# Refining a minibinder against molybdopterin synthase

The target is the catalytic subunit of bacterial molybdopterin synthase.

Target sequence: MSITSLNQELRDESAGAYASFEGWVRNLNDSKVVISLEYEAHTAVATSEGEKILVEAIEKFELIAARSFHRIGHLQIGDCAVWVGVSAMHRGPAFEGCRYIIDELKHRLPIWKKEYYLNGNSSWINCQTGNT

Starting binder: MRRIYRIEITYRRDGSLGPPEVQTNRDKAIARGEREAREGNRVRVYLVLPELDADGRRVLRQIY

In silico complex, binder last:
Amino acid sequence: MSITSLNQELRDESAGAYASFEGWVRNLNDSKVVISLEYEAHTAVATSEGEKILVEAIEKFELIAARSFHRIGHLQIGDCAVWVGVSAMHRGPAFEGCRYIIDELKHRLPIWKKEYYLNGNSSWINCQTGNT
Amino acid sequence: MRRIYRIEITYRRDGSLGPPEVQTNRDKAIARGEREAREGNRVRVYLVLPELDADGRRVLRQIY
């Protein structure tokens, strides 16, 4: 999925600002070297909560449009795991709305990650309460 | 009060839901839905109403 194609639907003649966030897979977590990840989600619940968060952000920060996605399945170091995009009339609300959305997604979405470590071990982590 | 629209896409290929997307421009929301429908996907566009249902979710009115 292309980031360029994702942001086209956020454009509006009244929008003076676009803000986005990308969360990338890192090679270090809790002093362990991560070599890859796998994400799992309760998909219907995650989609429903994601839409609710976007509506909240639009109302709270007077955004024009908002989109988000979280990848599922196996990812490599450096892959984009989560993307948030918003448009607004001005930059302040765009930044605030984008920040609200990513913070709420991390807190509220039922997503788990399985980290694969250099030593061959692996561990499942709940993204709602754990480190990402 | 500004109106909010949700675009719901269900992909014909595998029946999966598209990622969350919302916006405040009615014509753009419908145009977004029409583009996806032309590609053979199931699309619904909802107006998000201020009322809440029994589960605490916003009431939706389908407009496409």
């Amino acid at each position: 999925m292309s980031i360029t194609s994702l942001n086209q639907e956020l454009r509006d003649e009244s929008a003076g600002a676009y803000a986005s966030f990308e969360g990338w897979v890192r090679n270090l977590n809790d002093s362990k070297v991560v070599i890859s990840l796998e994400y799992e989600a309760h998909t219907a619940v995650a989609t429903s909560e994601g839409e609710k968060i976007l509506v909240e952000a639009i109302e709270k920060f007077e955004l024009i449009a908002a989109r988000s996605f979280h990848r599922i399945g196996h990812l490599q170091i450096g892959d984009c795991a989560v993307w948030v995009g918003v448009s607004a009339m001005h930059r302040g609300p765009a930044f605030e709305g984008c920040r609200y959305i990513i913070d709420e997604l991390k807190h509220r979405l039922p997503i788990w990650k399985k980290e694969y470590y250099l030593n061959g071990n692996s561990s499942w982590i709940n993204c709602q309460t754990g480190n990402t | 009060m500004r109106r909010i629209y949700r675009i719901e896409i269900t992909y014909r290929r595998d029946g999966s839901l598209g990622p969350p997307e919302v916006q405040t421009n009615r014509d753009k929301a419908i145009a977004r839905g029409e583009r996806e429908a032309r590609e053979g996907n199931r699309v619904r566009v909802y107006l998000v109403l201020p009322e809440l249902d029994a589960d605490g979710r916003r009431v939706l009115r389908q407009i496409y």

All structures and outcomes here are model predictions, untested by experiment.

## The edge strand and neighboring helix

Trial 1 changed the binder's E to A at position 21, R to A at position 32 and R to Y at position 35. Think of this as a predicted downgrade to binding. Strand residue 21 lost its salt bridge to target R67, and both helix positions let go of target E9. Losing complementary charges probably hurt.

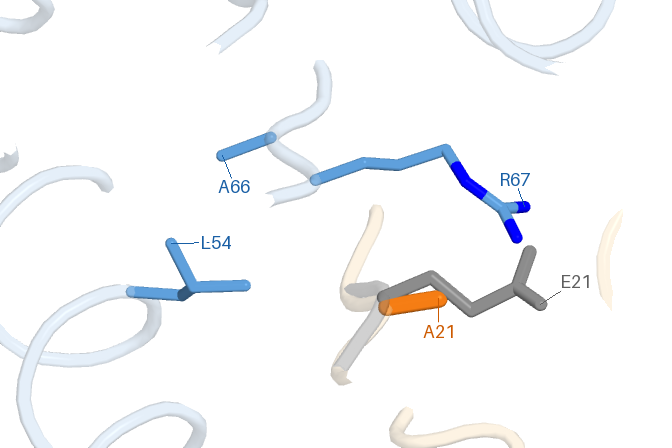
Binder E to A at position 21 near target L54, A66 and R67, with old side chains gray, new ones orange and target residues blue. Each close-up shows one of several predicted models, with close polar atoms joined by dashes; a bond that most other predictions lack is treated as absent in the text.

Trial 2 introduced R to Q at position 35 and V to K at position 48. The modelled complex was much weaker. K48, on a strand, gained a salt bridge to target E51, but Q35 only grazed target E9, and binder Q23 left target A65. The new charge pair apparently could not compensate.

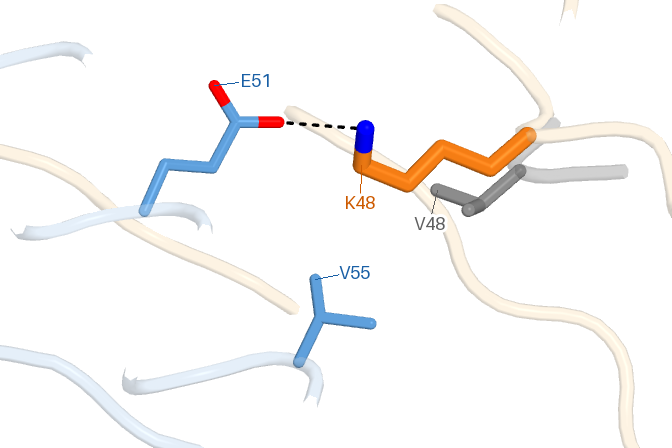
Binder V to K at position 48, with target E51 and V55.

Trial 3 combined P to R at position 19, V to I at position 22 and R to Q at position 32. By the model's reckoning, this was a far weaker binder than the incumbent, the best design so far. It could not be placed reliably. P19 had rested on target F69 and V22 against target L54 and I58, so larger replacements may have fitted poorly.

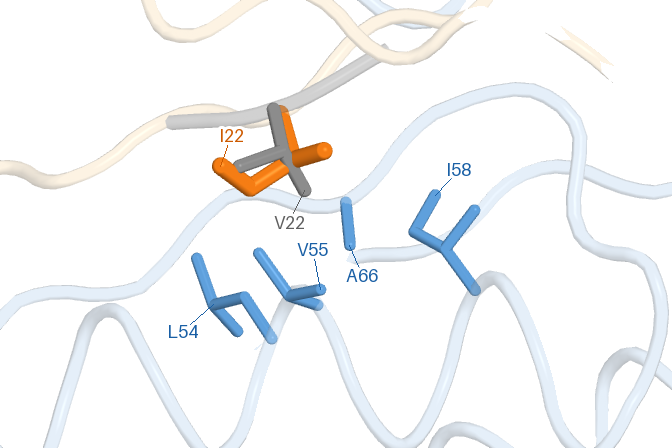
Binder V to I at position 22, with target L54, V55, I58 and A66.

Trial 4 tried I to T at position 4 and V to R at position 22. These made for a much worse predicted binder, with no dependable pose. Both original strand residues had covered a hydrophobic patch around target I58, which probably suited polar or charged groups badly.

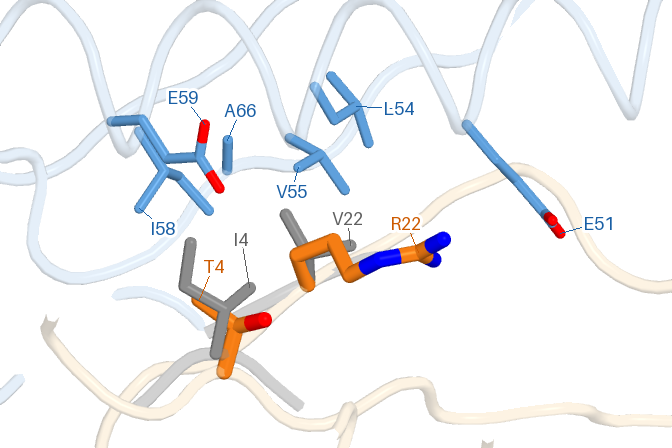
Binder I to T at position 4 and V to R at position 22, with target L54, V55, I58 and E59.

Trial 5 changed Q to K at position 23 and N to D at position 25. In silico, affinity was on par with the incumbent. K23 traded contact with target A65 for a salt bridge and backbone hydrogen bond to target E9. In the following loop, D25 replaced a hydrogen bond to target D12 with like-charge proximity. The effects may have cancelled.

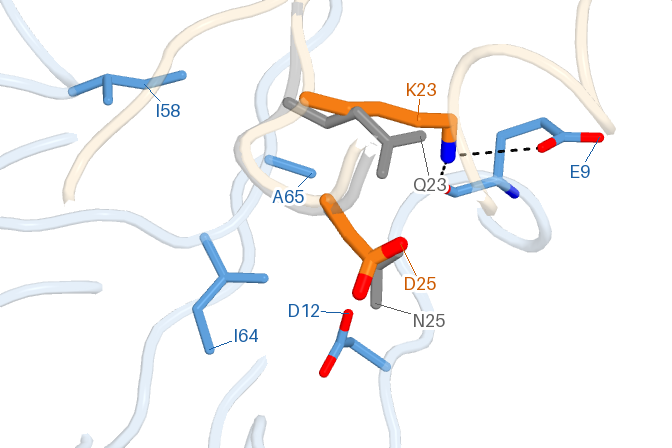
Binder Q to K at position 23 and N to D at position 25, with target E9, D12 and A65.

Trial 6 paired E to D at position 21 with Q to I at position 23. This counted as a predicted downgrade, although D21 still paired with target R67 and I23 still touched target A65. The nearby loop gained backbone bonds to target H70 and I72, while binder P19 left target F69 and P20 left target G50 and L54. That rearrangement may have been costly.

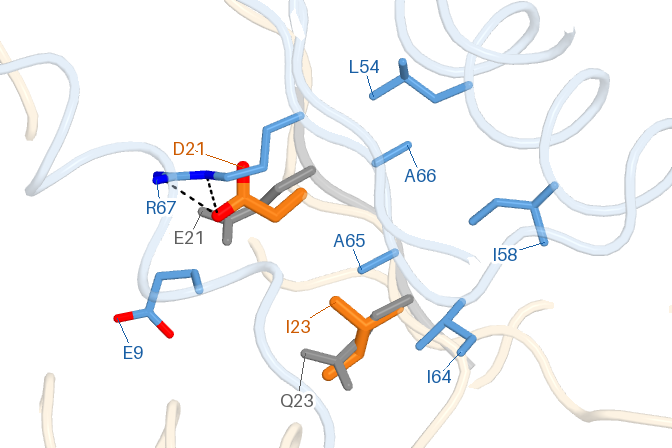
Binder E to D at position 21 and Q to I at position 23, with target A65 and R67.

## The acidic rim and hydrophobic patch

Trial 7 introduced E to R at position 8, Q to K at position 23 and R to N at position 57. The modelled complex was tighter, and this became the incumbent. On the first strand, previously unengaged position 8 formed a salt bridge with target E51. K23 again reached target E9, and loop residue N57 hydrogen-bonded to target K52. Better charge matching plausibly helped, though no mutation was isolated.

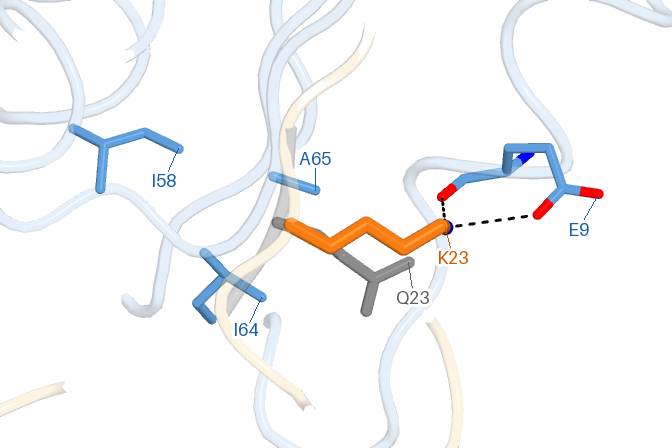
Binder Q to K at position 23, with target E9 and A65.

Trial 8 made V to A at position 22, K to Q at position 23 and N to R at position 57. The model rated it about as good a binder as the incumbent, which stayed. A22 kept its backbone bond to target A66 but lost its hydrophobic contacts. Q23 gave up target E9, and R57 sat beside the like charge of target K52. The contacts did not explain this tolerance.

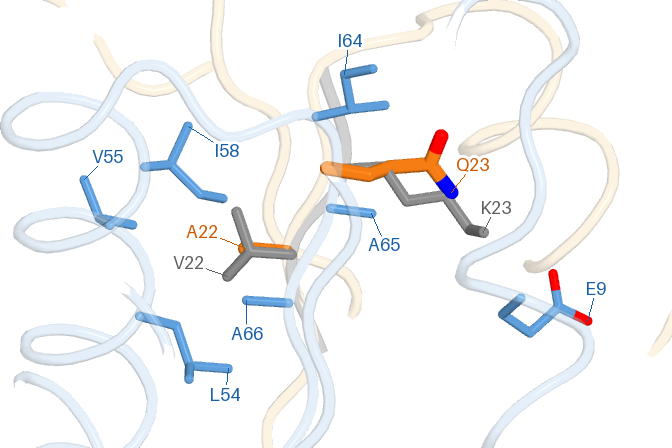
Binder V to A at position 22 and K to Q at position 23, with target E9, L54, I58 and A66.

Trial 9 combined I to L at position 4, R to Q at position 6 and E to Q at position 21. These made for a far worse predicted binder, with no trustworthy placement. Neutral glutamines could not replace the salt bridges from R6 to target E51 and E21 to target R67, a likely cost, though leucine's shape may also have mattered.

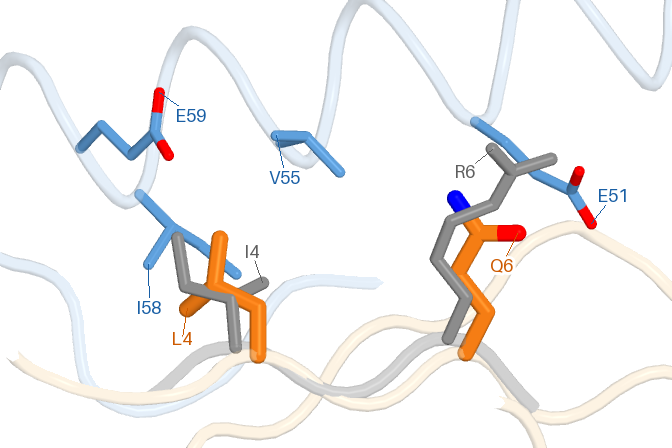
Binder I to L at position 4 and R to Q at position 6, with target E51, V55, I58 and E59.

## The start of the edge strand

Trial 10 changed P to L at position 20 and Y to F at position 64. Computed affinity improved over the incumbent, and both mutations were kept. L20 retained proline's contacts with target T47, G50 and L54 and its backbone bond to target S68, while trading side-chain contact with target E51 for S68. Leucine may have fitted better, but an indirect effect of F64, which made no lasting target contact, remained possible.

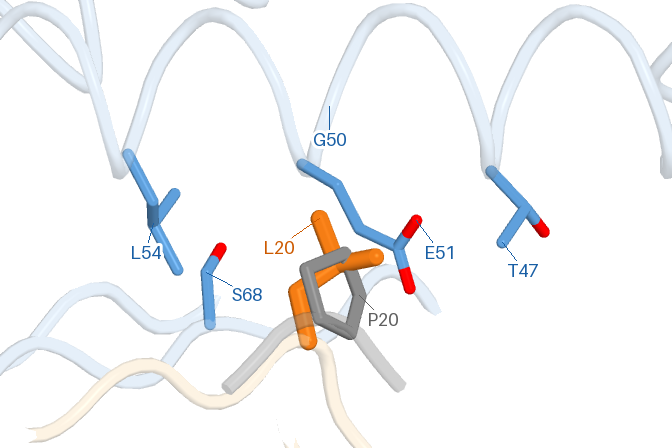
Binder P to L at position 20, with target T47, G50, L54 and S68.

Trial 11 tried R to P at position 6, E to K at position 21 and N to L at position 57. Think of this as a large predicted downgrade, leaving the pose uncertain. Proline could have disrupted the first strand, lysine would have faced the positive target R67, and leucine could not hydrogen-bond to target K52.

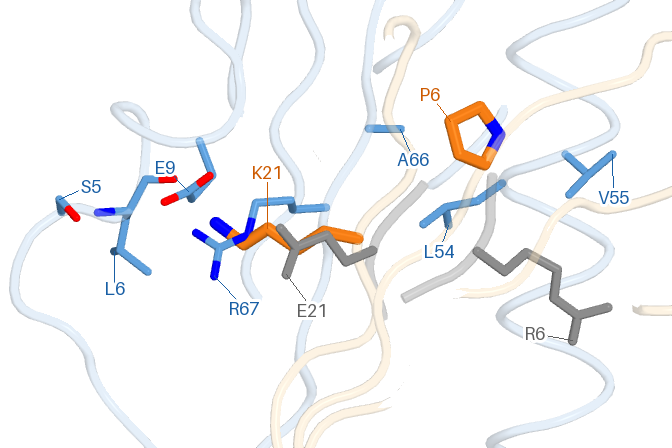
Binder R to P at position 6 and E to K at position 21, overlaid on the earlier pose, with target V55 and R67.

Trial 12 introduced Y to I at position 11, P to K at position 19 and L to E at position 20. The predicted complex was much weaker, with no settled arrangement. Loop residues Y11 and P19 had touched target M1. Glutamate in leucine's place would have brought negative charge near target E51, probably a poor match.

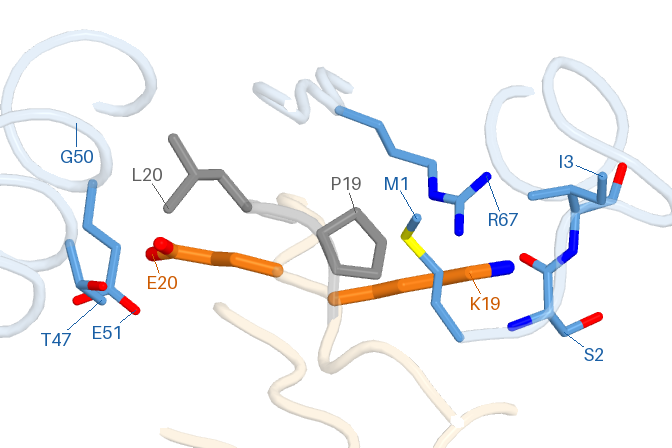
Binder P to K at position 19 and L to E at position 20, overlaid on the earlier pose, with target M1, T47 and E51.

Trial 13 made R to H at position 8 and Y to F at position 11. By the model's reckoning, this variant bound about as well as the incumbent, which was retained. H8 lost the salt bridge to target E51, and F11 lost target M1. Both contacts seemed dispensable, perhaps because binder R6 still paired with E51.

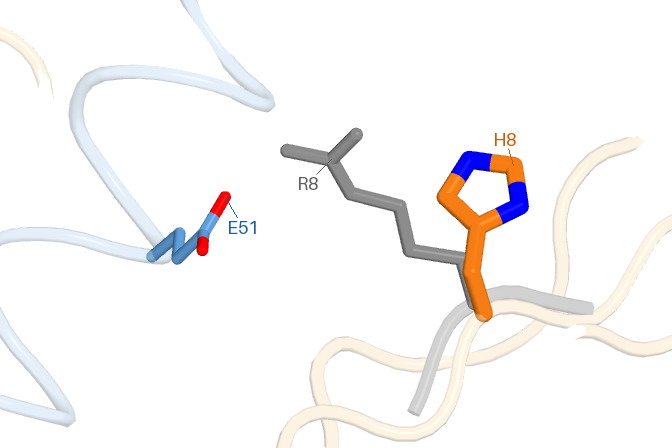
Binder R to H at position 8, with target E51.

## The helix and flanking contacts

Trial 14 combined R to E at position 3, R to H at position 32 and G to A at position 33. These made for a better predicted binder and a new incumbent. H32 still touched target E9, giving up a salt bridge there but removing a positive charge beside target R67. Binder P19 gained contact with target R67 and F69. Neither E3 nor A33 held the target, though alanine may have steadied the helix.

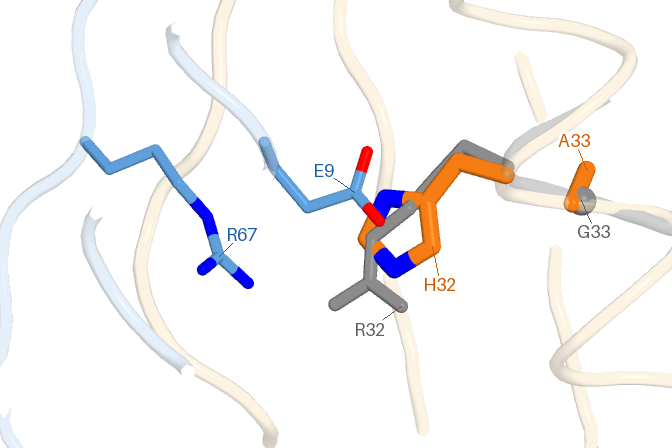
Binder R to H at position 32 and G to A at position 33, with target E9 and R67.

Trial 15 changed R to N at position 6, L to H at position 20 and K to P at position 23. In silico, affinity declined relative to the incumbent. N6 offered target E51 a hydrogen bond instead of a salt bridge and left target V55. H20 lost side-chain contact with target S68, while P23 abandoned target E9 and may have strained the strand.

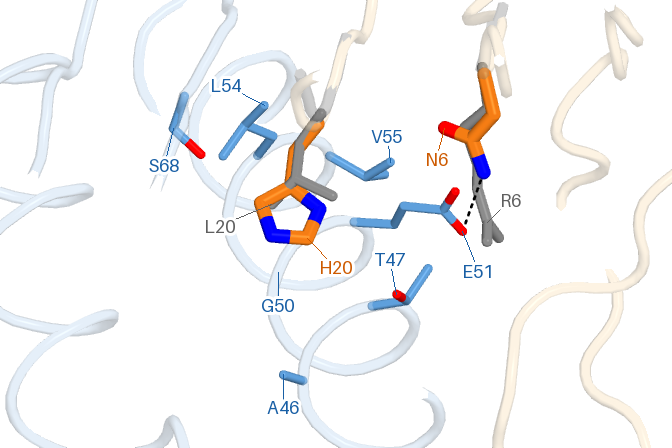
Binder R to N at position 6 and L to H at position 20, with target T47, E51, V55 and S68.

Trial 16 introduced I to K at position 4, T to M at position 24 and N to W at position 57. This amounted to a large predicted downgrade. K4 gained a salt bridge to target E59 but put charge beside target V55 and I58. M24 lost threonine's side-chain hydrogen bond to the backbone of target I64, and W57 merely leaned on target K52. Binder R2 also lost its hold on target I58, E62 and L63, probably adding to the cost.

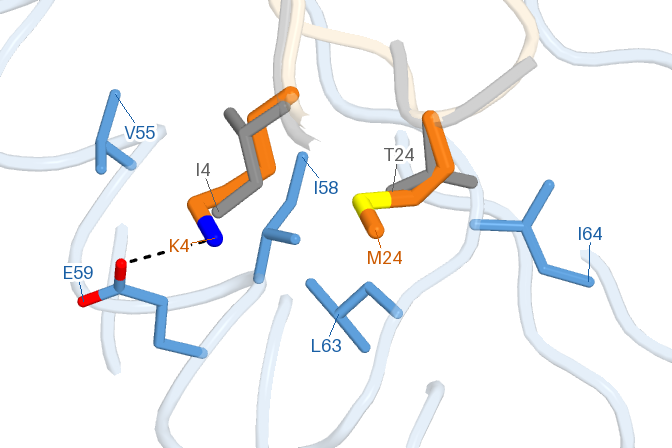
Binder I to K at position 4 and T to M at position 24, with target V55, I58, E59 and I64.

Trial 17 tried P to V at position 19, H to E at position 32 and R to S at position 58. The modelled complex was much weaker. V19 kept target M1 but lost L6, R67 and F69. E32 paired with target R67 while crowding the negative E9, and loop residue S58 lost the salt bridge to target E59. These losses apparently outweighed new loop contacts around target I72.

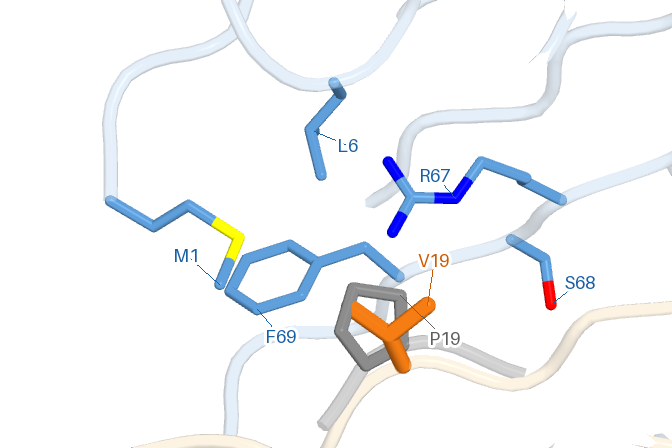
Binder P to V at position 19, with target M1, L6, R67 and F69.

## The whole interface

The best design came from trial 14 and carried the mutations of trials 7, 10 and 14. Its predicted binding was far better than the starting binder's, and its interface was modelled with confidence.

Final binder: MREIYRIRITYRRDGSLGPLEVKTNRDKAIAHAEREAREGNRVRVYLVLPELDADGNRVLRQIF

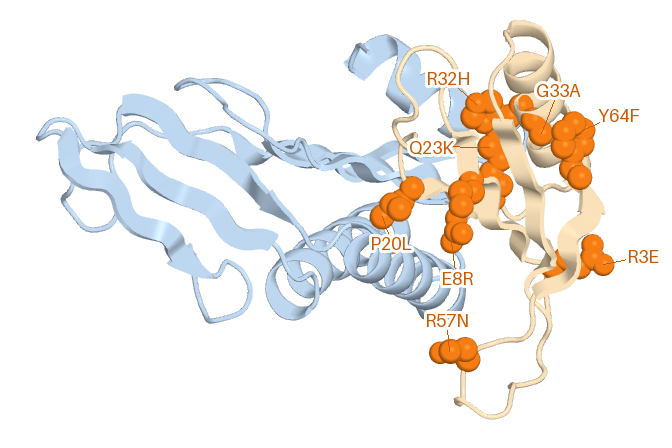
The final complex, with the target pale blue, the binder pale orange and changed side chains as orange spheres.

The predictions favored an edge strand pairing binder positions 20, 22 and 24 with the backbone of target S68, A66 and I64. Around it, they favored proline at 19, leucine at 20, a small nonpolar residue at 22, threonine at 24, and isoleucine at 4 over target V55 and I58.

They also favored matched charges: binder R6 with target E51, E21 with R67, R35 with E9, and R58 with E59. Binder R2 gripped the target backbone, and histidine suited position 32 between opposite target charges. Binder R8, K23 and N57 arrived together in a predicted gain but each appeared replaceable.

The model disfavored variants that put charge on the hydrophobic patch, replaced P19 or E21, or introduced proline at 6 or 23. Because mutations always came in groups, these preferences remain inferences.